The target was an O-methyltransferase from Neisseriales. Its site combined a helical surface, a strand available for backbone pairing and neighbouring loops. All structures and outcomes described here were computed, and none were measured.

Target sequence: MLTRELLARLQSLWQEGYQLDHATTLRHEKRLNITPDTGQLLYQLVRHQRGGDILEIGTSNGYSTLWMALALRDLPGRIVTLDVSPEKQVLAQQNLQAFAVQDRVQLECRDAEASGWPKPRTTART

Starting binder, a 64-residue miniprotein with a helix and three strands: MFSKEEIERLKKFLQEAFKIVKEKQKNKFDISFEDDKFIEIKIRIPDPDGKEYVEIYVYIVVRQ

Predicted complex (target, then binder):
Amino acid sequence: MLTRELLARLQSLWQEGYQLDHATTLRHEKRLNITPDTGQLLYQLVRHQRGGDILEIGTSNGYSTLWMALALRDLPGRIVTLDVSPEKQVLAQQNLQAFAVQDRVQLECRDAEASGWPKPRTTART
Amino acid sequence: MFSKEEIERLKKFLQEAFKIVKEKQKNKFDISFEDDKFIEIKIRIPDPDGKEYVEIYVYIVVRQ
């Protein structure tokens, strides 16, 4: 169950990423997180289907992963989340540990295409 | 444990819920079901620099 305290901590993490993304021009430093409303929707989806196994392609600092892992706390299922950046994997691990959901998540530092899944794409270059 | 009817209800629920979120947010979504095995959610997140989107994918195994 999402307490007011957990929601406030999730909001703070999102705001930190938002501010960072506007302060840097270096793509590898950006968090590029989903919005909080999208996170809430992912949470509700996982709760609605009563858990399940999840593959996420694009971990970043673990923000979307947190929403889904919190939904799984009292439900069956695990998350495997992929990112090519070892630096992002360190951030994600720290955040998952801070919210005490690291046992639900397997972080994989690898290229999604090499694992047979769709590759995250950049779109609309103009 | 999802029947055909339950999957169809879930599809409608998700389509309506994502439509509302999409209208209020800058994220863009595509949702699909892969032969009743997976829910695929593709989310496009704008880079603040305004030139690119990053896509993330969430695949959720439909509970047996």

The first trial made F13Y+E55D+V58I. Binder Phe13, in the helix, had no stable contact; on the third strand, Glu55 formed a backbone pairing and salt bridge with target Arg121, and Val58 lay against target Met68. The changes were predicted to leave the binder about as sticky as before, so the starting design remained the incumbent. Ile58 reached further, to target Leu42 and Glu56, but Asp55 lost Arg121. Gain and loss may have cancelled.

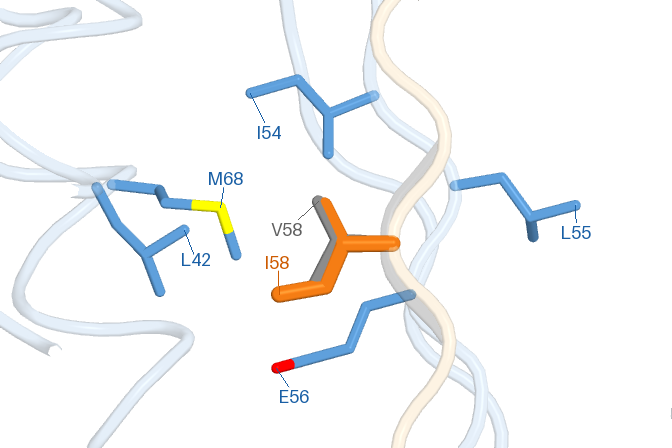
V58I near target Leu42, Glu56 and Met68, with the old side chain gray, the new one orange and target residues blue. Here and below, any dashes link polar atoms that lie close in one sampled model; the text counts only contacts that most of the models share.

Q25N+V61R+R63P came next. Binder Gln25, in a loop, hydrogen-bonded to target Thr35 and Asp37; third-strand Val61 made backbone bonds to target Gln49 and Asp53; and Arg63 sat near target Arg50. Predicted binding got better, and this became the incumbent. Asn25 bonded to target Thr35 and Thr38, Arg61 kept the backbone bonds and added target Trp117, and Pro63 rested on target Gln49. Removing the repulsion between arginines plausibly helped, though no change was isolated.

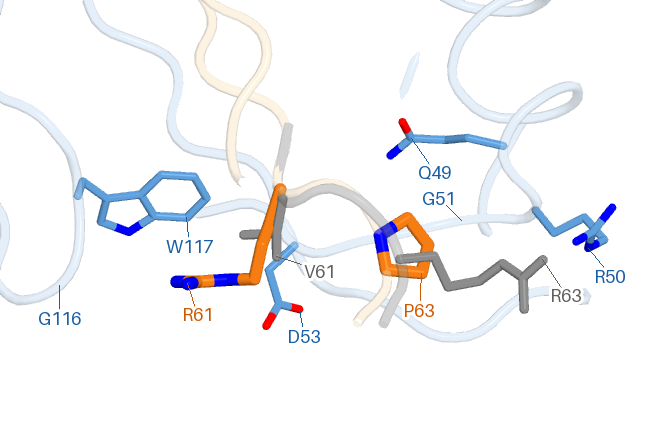
V61R and R63P near target Gln49, Arg50, Asp53 and Trp117.

F29S+I39Y+Y57W altered each strand. Binder Phe29 touched target Thr38, Ile39 touched target Leu45, and Tyr57 paired with target Ile57 while contacting Pro120. With these in place, the binder underperformed the incumbent in the prediction, and its pose shifted. Tyr39 and Trp57 both reached more of the target, but Ser29 made no lasting contact, and binder Phe2 and Leu10 left target Gln49. The bulkier rings may have displaced the binder.

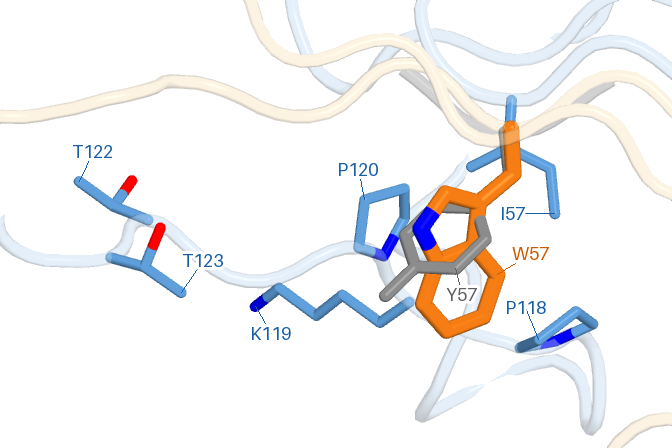
Y57W near target Ile57, Pro118, Lys119 and Pro120.

In L10F+I45Y+Y59Q, binder Leu10 had met target Gln49 from the helix, second-strand Ile45 had lain along the target's Leu32–Ile34 loop, and third-strand Tyr59 had covered target Leu55, Trp117, Pro118 and Pro120. The changes rendered the modelled binder far less sticky. Phe10 gained contacts and Tyr45 bonded to the target Leu32 backbone, while Gln59 kept only its backbone pairing. A polar side chain may have suited that nonpolar patch poorly, or Tyr45 may have crowded the loop.

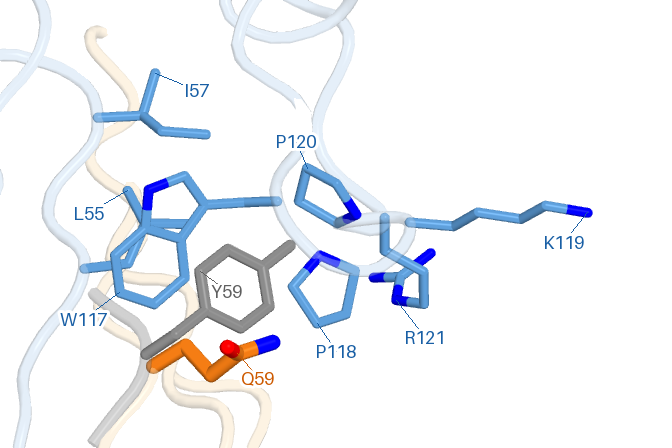
Y59Q near target Leu55, Trp117, Pro118 and Pro120.

The next trial was F18H+I41A+R61M. Binder Phe18 pressed on target Leu41 from the helix, second-strand Ile41 grazed target Leu42 and Leu45, and Arg61 touched target Asp53 and Trp117. Here, predicted binding got much worse. His18 lost its contact, Ala41 only brushed target Leu42, and Met61 kept its backbone bonds but lost Trp117. Thinner hydrophobic cover over the target's leucines was a likely cost.

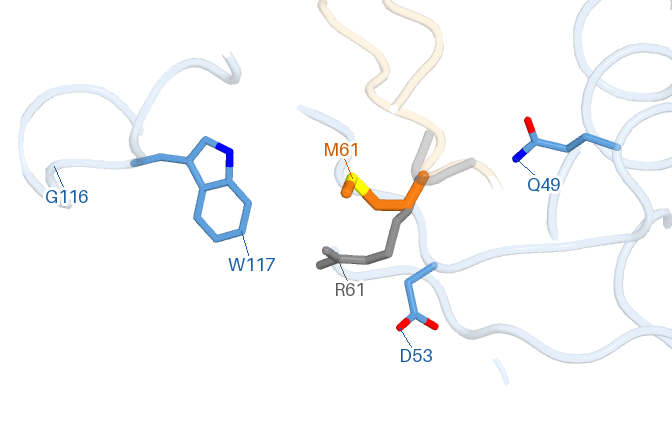
R61M near target Gln49, Asp53 and Trp117.

F18R+Y57F again replaced binder Phe18, on target Leu41, along with Tyr57, on target Ile57 and Pro120. This variant was computed to fall short of the incumbent. Phe57 preserved the tyrosine's contacts, whereas Arg18 scarcely reached Leu41. Together with the histidine result, this suggested that position 18 needed a hydrophobic side chain.

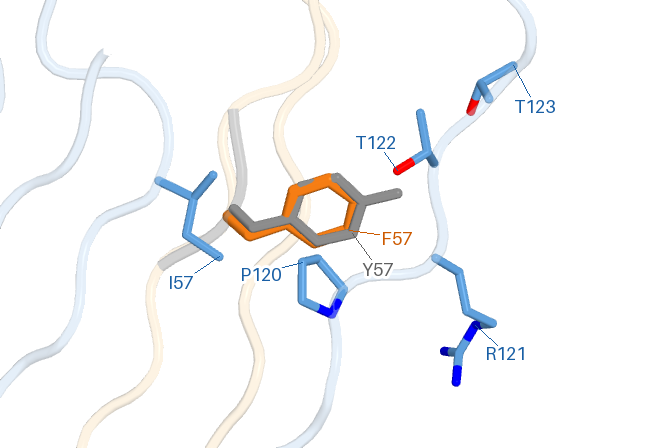
Y57F near target Ile57 and Pro120.

L14E+K26E+F29R put charges at helix residue Leu14, which lay on target Leu45; loop residue Lys26, which skimmed target Thr35; and Phe29, which touched target Thr38. The changes made the binder less sticky in the model and moved its pose. Glu14 formed a salt bridge with target Arg110, while Glu26 and Arg29 found no consistent partner. The bridge apparently did not repay the lost nonpolar packing.

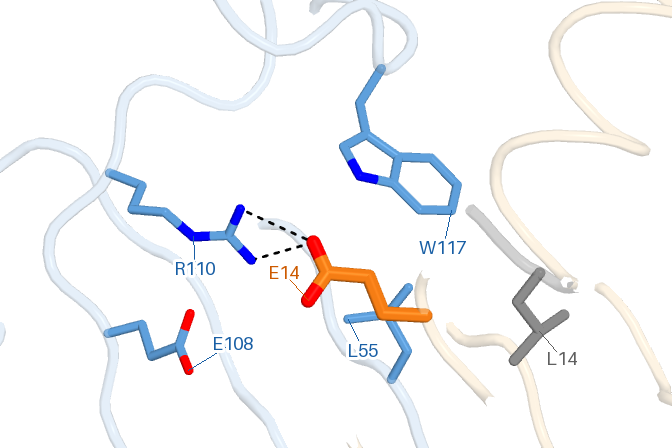
L14E near target Leu55, Glu108, Arg110 and Trp117, with the old binder laid onto the new pose.

V21L+K22S+Y57A followed. In the binder's helix, Val21 touched target Leu41 and Lys22 had no regular partner; Tyr57 still contacted target Ile57 and Pro120. Predicted binding improved, and the variant became the incumbent. Leu21 reached target Asp37 and Thr38, and binder Ala17 settled on target Leu41. Ala57 gave up Pro120 but kept the pairing with Ile57, so the ring was evidently dispensable. The longer leucine may have seated the helix better.

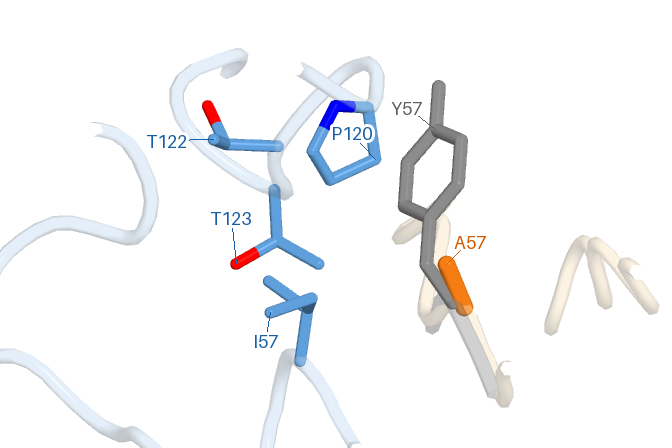
Y57A near target Ile57 and Pro120.

N27G+I43D+I45V changed the side facing the target's loop. Binder Asn27 hydrogen-bonded to target Thr35 and Thr38, while on the second strand Ile43 touched target Ile34 and Ile45 spanned target Leu32 to Ile34. The resulting binder was predicted to trail the incumbent by a wide margin. Gly27 lost the bonds, Val45 hardly reached the loop, and Asp43 stayed against Ile34. Setting a carboxylate against a hydrocarbon side chain while shortening its neighbour probably spoiled this patch.

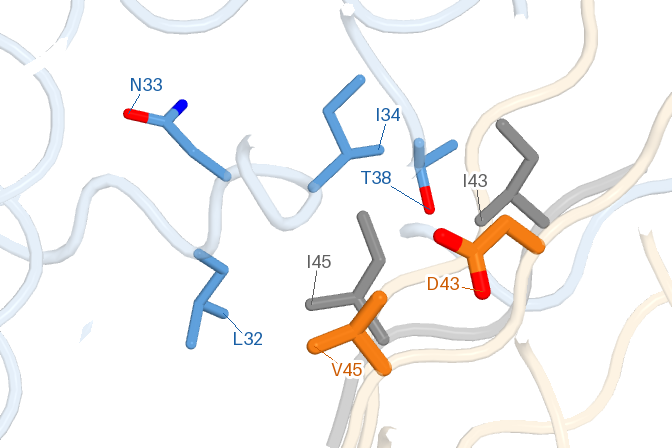
I45V and I43D near target Leu32, Asn33, Ile34 and Thr38.

Then came D47S+V58I. Binder Asp47, in a loop, formed salt bridges with target Arg27 and Lys30 and touched Leu32; Val58 rested on target Met68. The pair rendered the binder stickier in the prediction and was carried forward as the incumbent. Ser47 merely touched Lys30, while Ile58 added target Leu42. Its extra carbon plausibly filled a hydrophobic gap, although the same change had brought no net gain with other partners in the first trial.

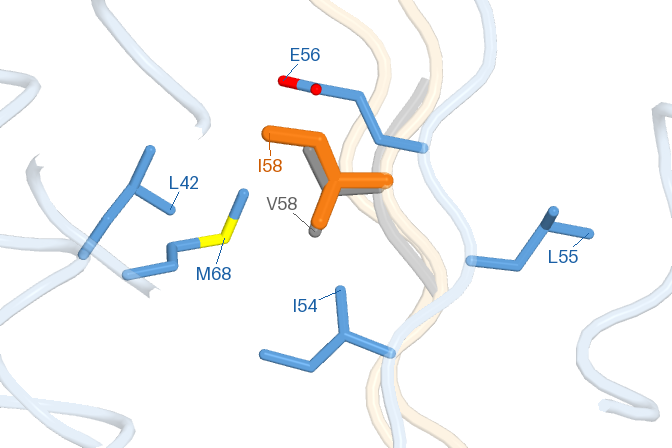
V58I near target Leu42, Ile54 and Met68.

F2M+I31A+I60V replaced binder Phe2, which lay on target His48 and Gln49; first-strand Ile31, which had no stable target contact; and third-strand Ile60, which touched target Leu45 and Ile54. For this set, computed binding got far worse. Met2 lost His48, and Val60 no longer reached Leu45. The shorter side chain probably left a gap between the target's helix and strand, and Ala31 may have weakened the binder's own core.

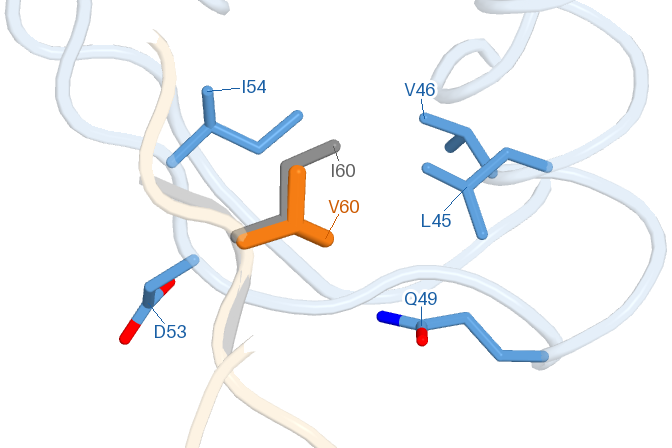
I60V near target Leu45, Val46 and Ile54.

Before L10F+Y59V+R61S, binder Leu10 touched target Leu45, Tyr59 paired with and leaned on target Leu55, and Arg61 made backbone bonds to target Gln49 and Asp53. With the changes in place, the binder roughly matched the incumbent's predicted binding and was not kept. Phe10 added target His48, Val59 retained only the pairing, and Ser61 kept its backbone bonds and added another hydrogen bond to Asp53. The main chain seemed to matter most at 59 and 61, with valine's preference for strands perhaps helping where glutamine had not.

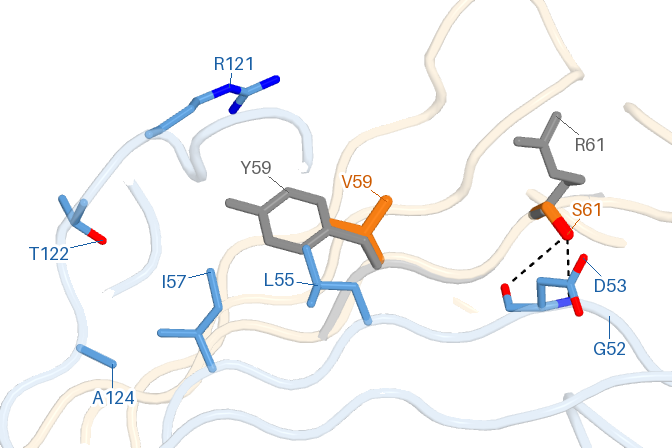
R61S and Y59V near target Gly52, Asp53 and Leu55.

In F29V+S47D+V54G, binder Phe29 had by then only grazed target Thr38, Ser47 had touched target Lys30, and third-strand Val54 had touched target Leu32. The modelled binder was no more or less sticky, and the incumbent stayed. Asp47 recovered its salt bridge to Lys30 and contact with Leu32, while Val29 and Gly54 contributed little. These effects may have offset each other, or all been small.

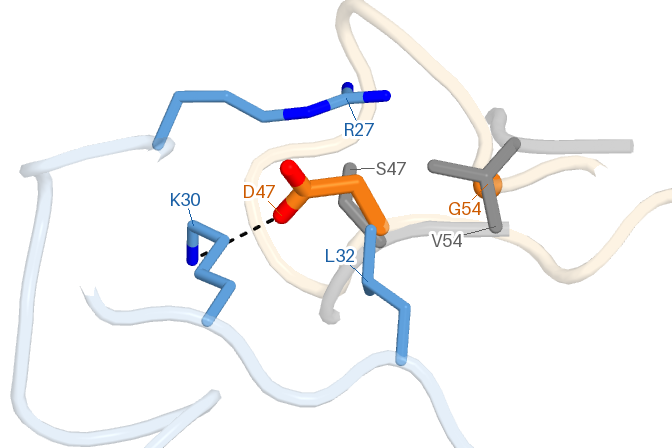
S47D and V54G near target Arg27, Lys30 and Leu32.

E52Q+V62K changed two binder loop residues: Glu52, salt-bridged to target Arg27, and Val62, in glancing contact with target Gln49. Predicted binding stayed about where it was, as did the incumbent. Gln52 lost the bridge and Lys62 only brushed the target, while binder Arg61 gained a bridge to target Asp53. The Arg27 bridge therefore looked weak or replaceable.

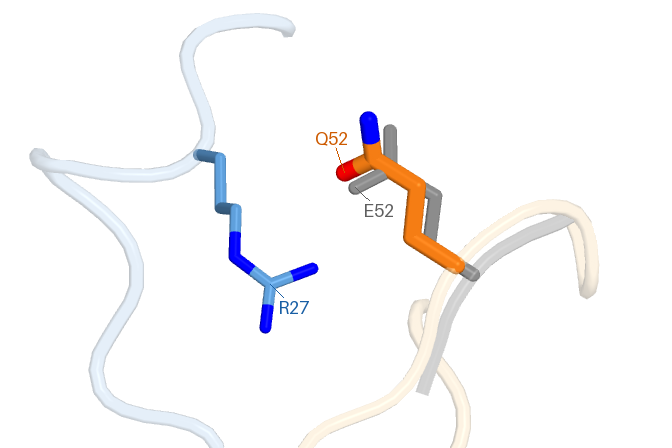
E52Q near target Arg27.

F2Q+F33L+S47D involved binder Phe2, on target His48 and Gln49; first-strand Phe33, with no steady partner on the target; and Ser47, on target Lys30. This binder fell far below the incumbent in the prediction. Gln2 nearly lost contact, although Asp47 bridged to target Arg27 and Lys30. Since Asp47 had been tolerated before, suspicion fell on the lost aromatic rings, with Phe33 possibly supporting the binder's fold.

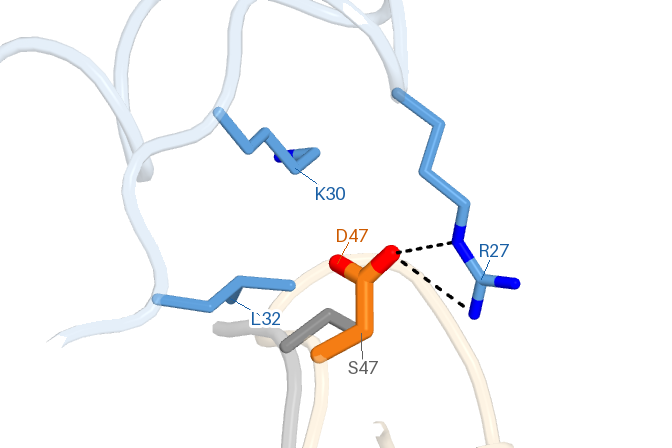
S47D near target Arg27, Lys30 and Leu32.

F2W+F13P+L21M changed binder Phe2 again, together with helix residues Phe13, now on target Leu41, and Leu21, on target Asp37, Thr38 and Leu41. The changes were predicted to make the binder much less sticky. Trp2 added target Leu45 and new hydrogen bonds, but Pro13 lost its contact and Met21 lost Thr38. Proline lacks the backbone hydrogen that a helix needs, so it probably distorted this one; binder Leu10 and Ala17 also lost their contacts.

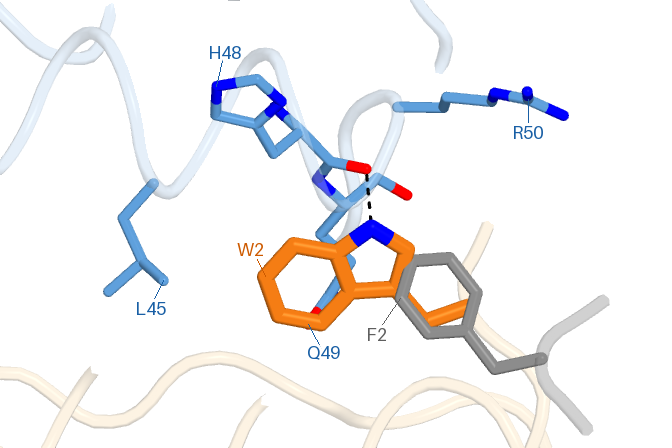
F2W near target Leu45, His48 and Gln49.

The next set was F2R+N25H+V54N, where binder Phe2 touched target His48 and Gln49, Asn25 touched target Thr35, and Val54 touched target Leu32. Computed binding was about unchanged, and the incumbent remained. Arg2 had no lasting contact, but His25 hydrogen-bonded to target Asp37 and Asn54 to the target Leu32 backbone. Those bonds may have compensated, yet the result also cast doubt on Phe2 as the cause of earlier losses.

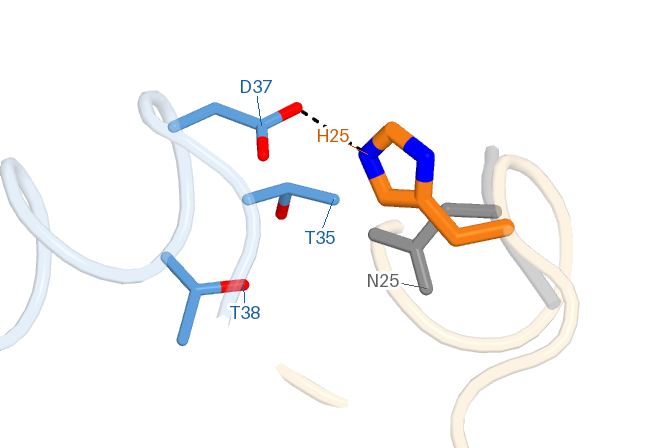
N25H near target Thr35, Asp37 and Thr38.

L14N+E55K+Y59F replaced binder Leu14, on target Leu45; Glu55, now just skimming target Ile57; and Tyr59, paired with target Leu55. With these in place, the binder was predicted to underperform the incumbent badly. Asn14 still touched Leu45, Lys55 remained marginal, and Phe59 added target Pro120, so the new contacts explained little. Burying a polar amide against leucine was one plausible cost, consistent with the earlier glutamate at 14.

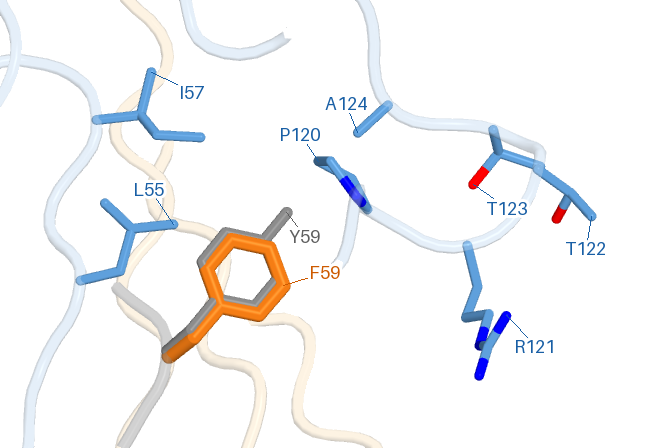
Y59F near target Leu55, Ile57 and Pro120.

The best design overall came from the tenth trial and carried V21L+K22S+Q25N+D47S+Y57A+V58I+V61R+R63P. It was predicted to bind far better than the start, with a confidently modelled interface.

Final sequence: MFSKEEIERLKKFLQEAFKILSEKNKNKFDISFEDDKFIEIKIRIPSPDGKEYVEIAIYIRVPQ

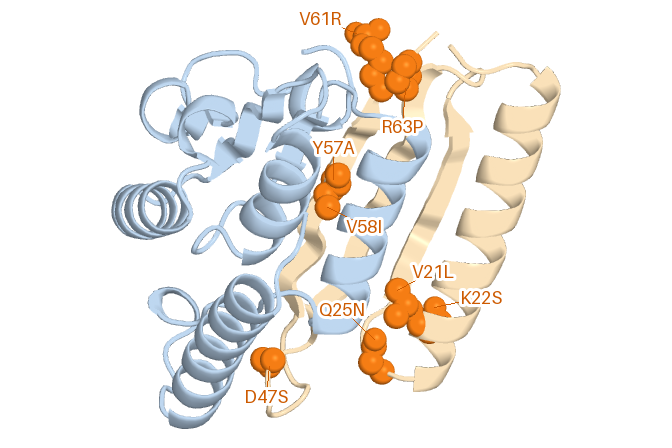
The whole final complex, with the target pale blue, the binder pale orange and side chains that differ from the start as orange spheres.

The predictions favored a binder that paired its third strand with the target's Asp53–Ile57 strand and covered the neighbouring hydrophobic surface. Binder positions 57, 59 and 61 supplied the backbone bonds and could carry small side chains. The best design used isoleucine at 58 and 60 to reach target Leu42, Leu45, Ile54 and Met68, and at 43 and 45 to cover target Leu32 and Ile34. On the binder's helix, the predictions favored Leu14 against target Leu45, and Phe18 and Leu21 against target Leu41. Positions 25, 47, 52 and 54 tolerated different side chains, and their salt bridges appeared optional.

Because changes always came in groups, each preference remained an inference. The predictions argued against polar or charged residues at binder positions 14, 18 and 43, shorter side chains at 45 and 60, proline within the helix, and a positive charge facing target Arg50. They also favored keeping the binder's likely core residues, Ile31 and Phe33, even though these made no steady contact with the target.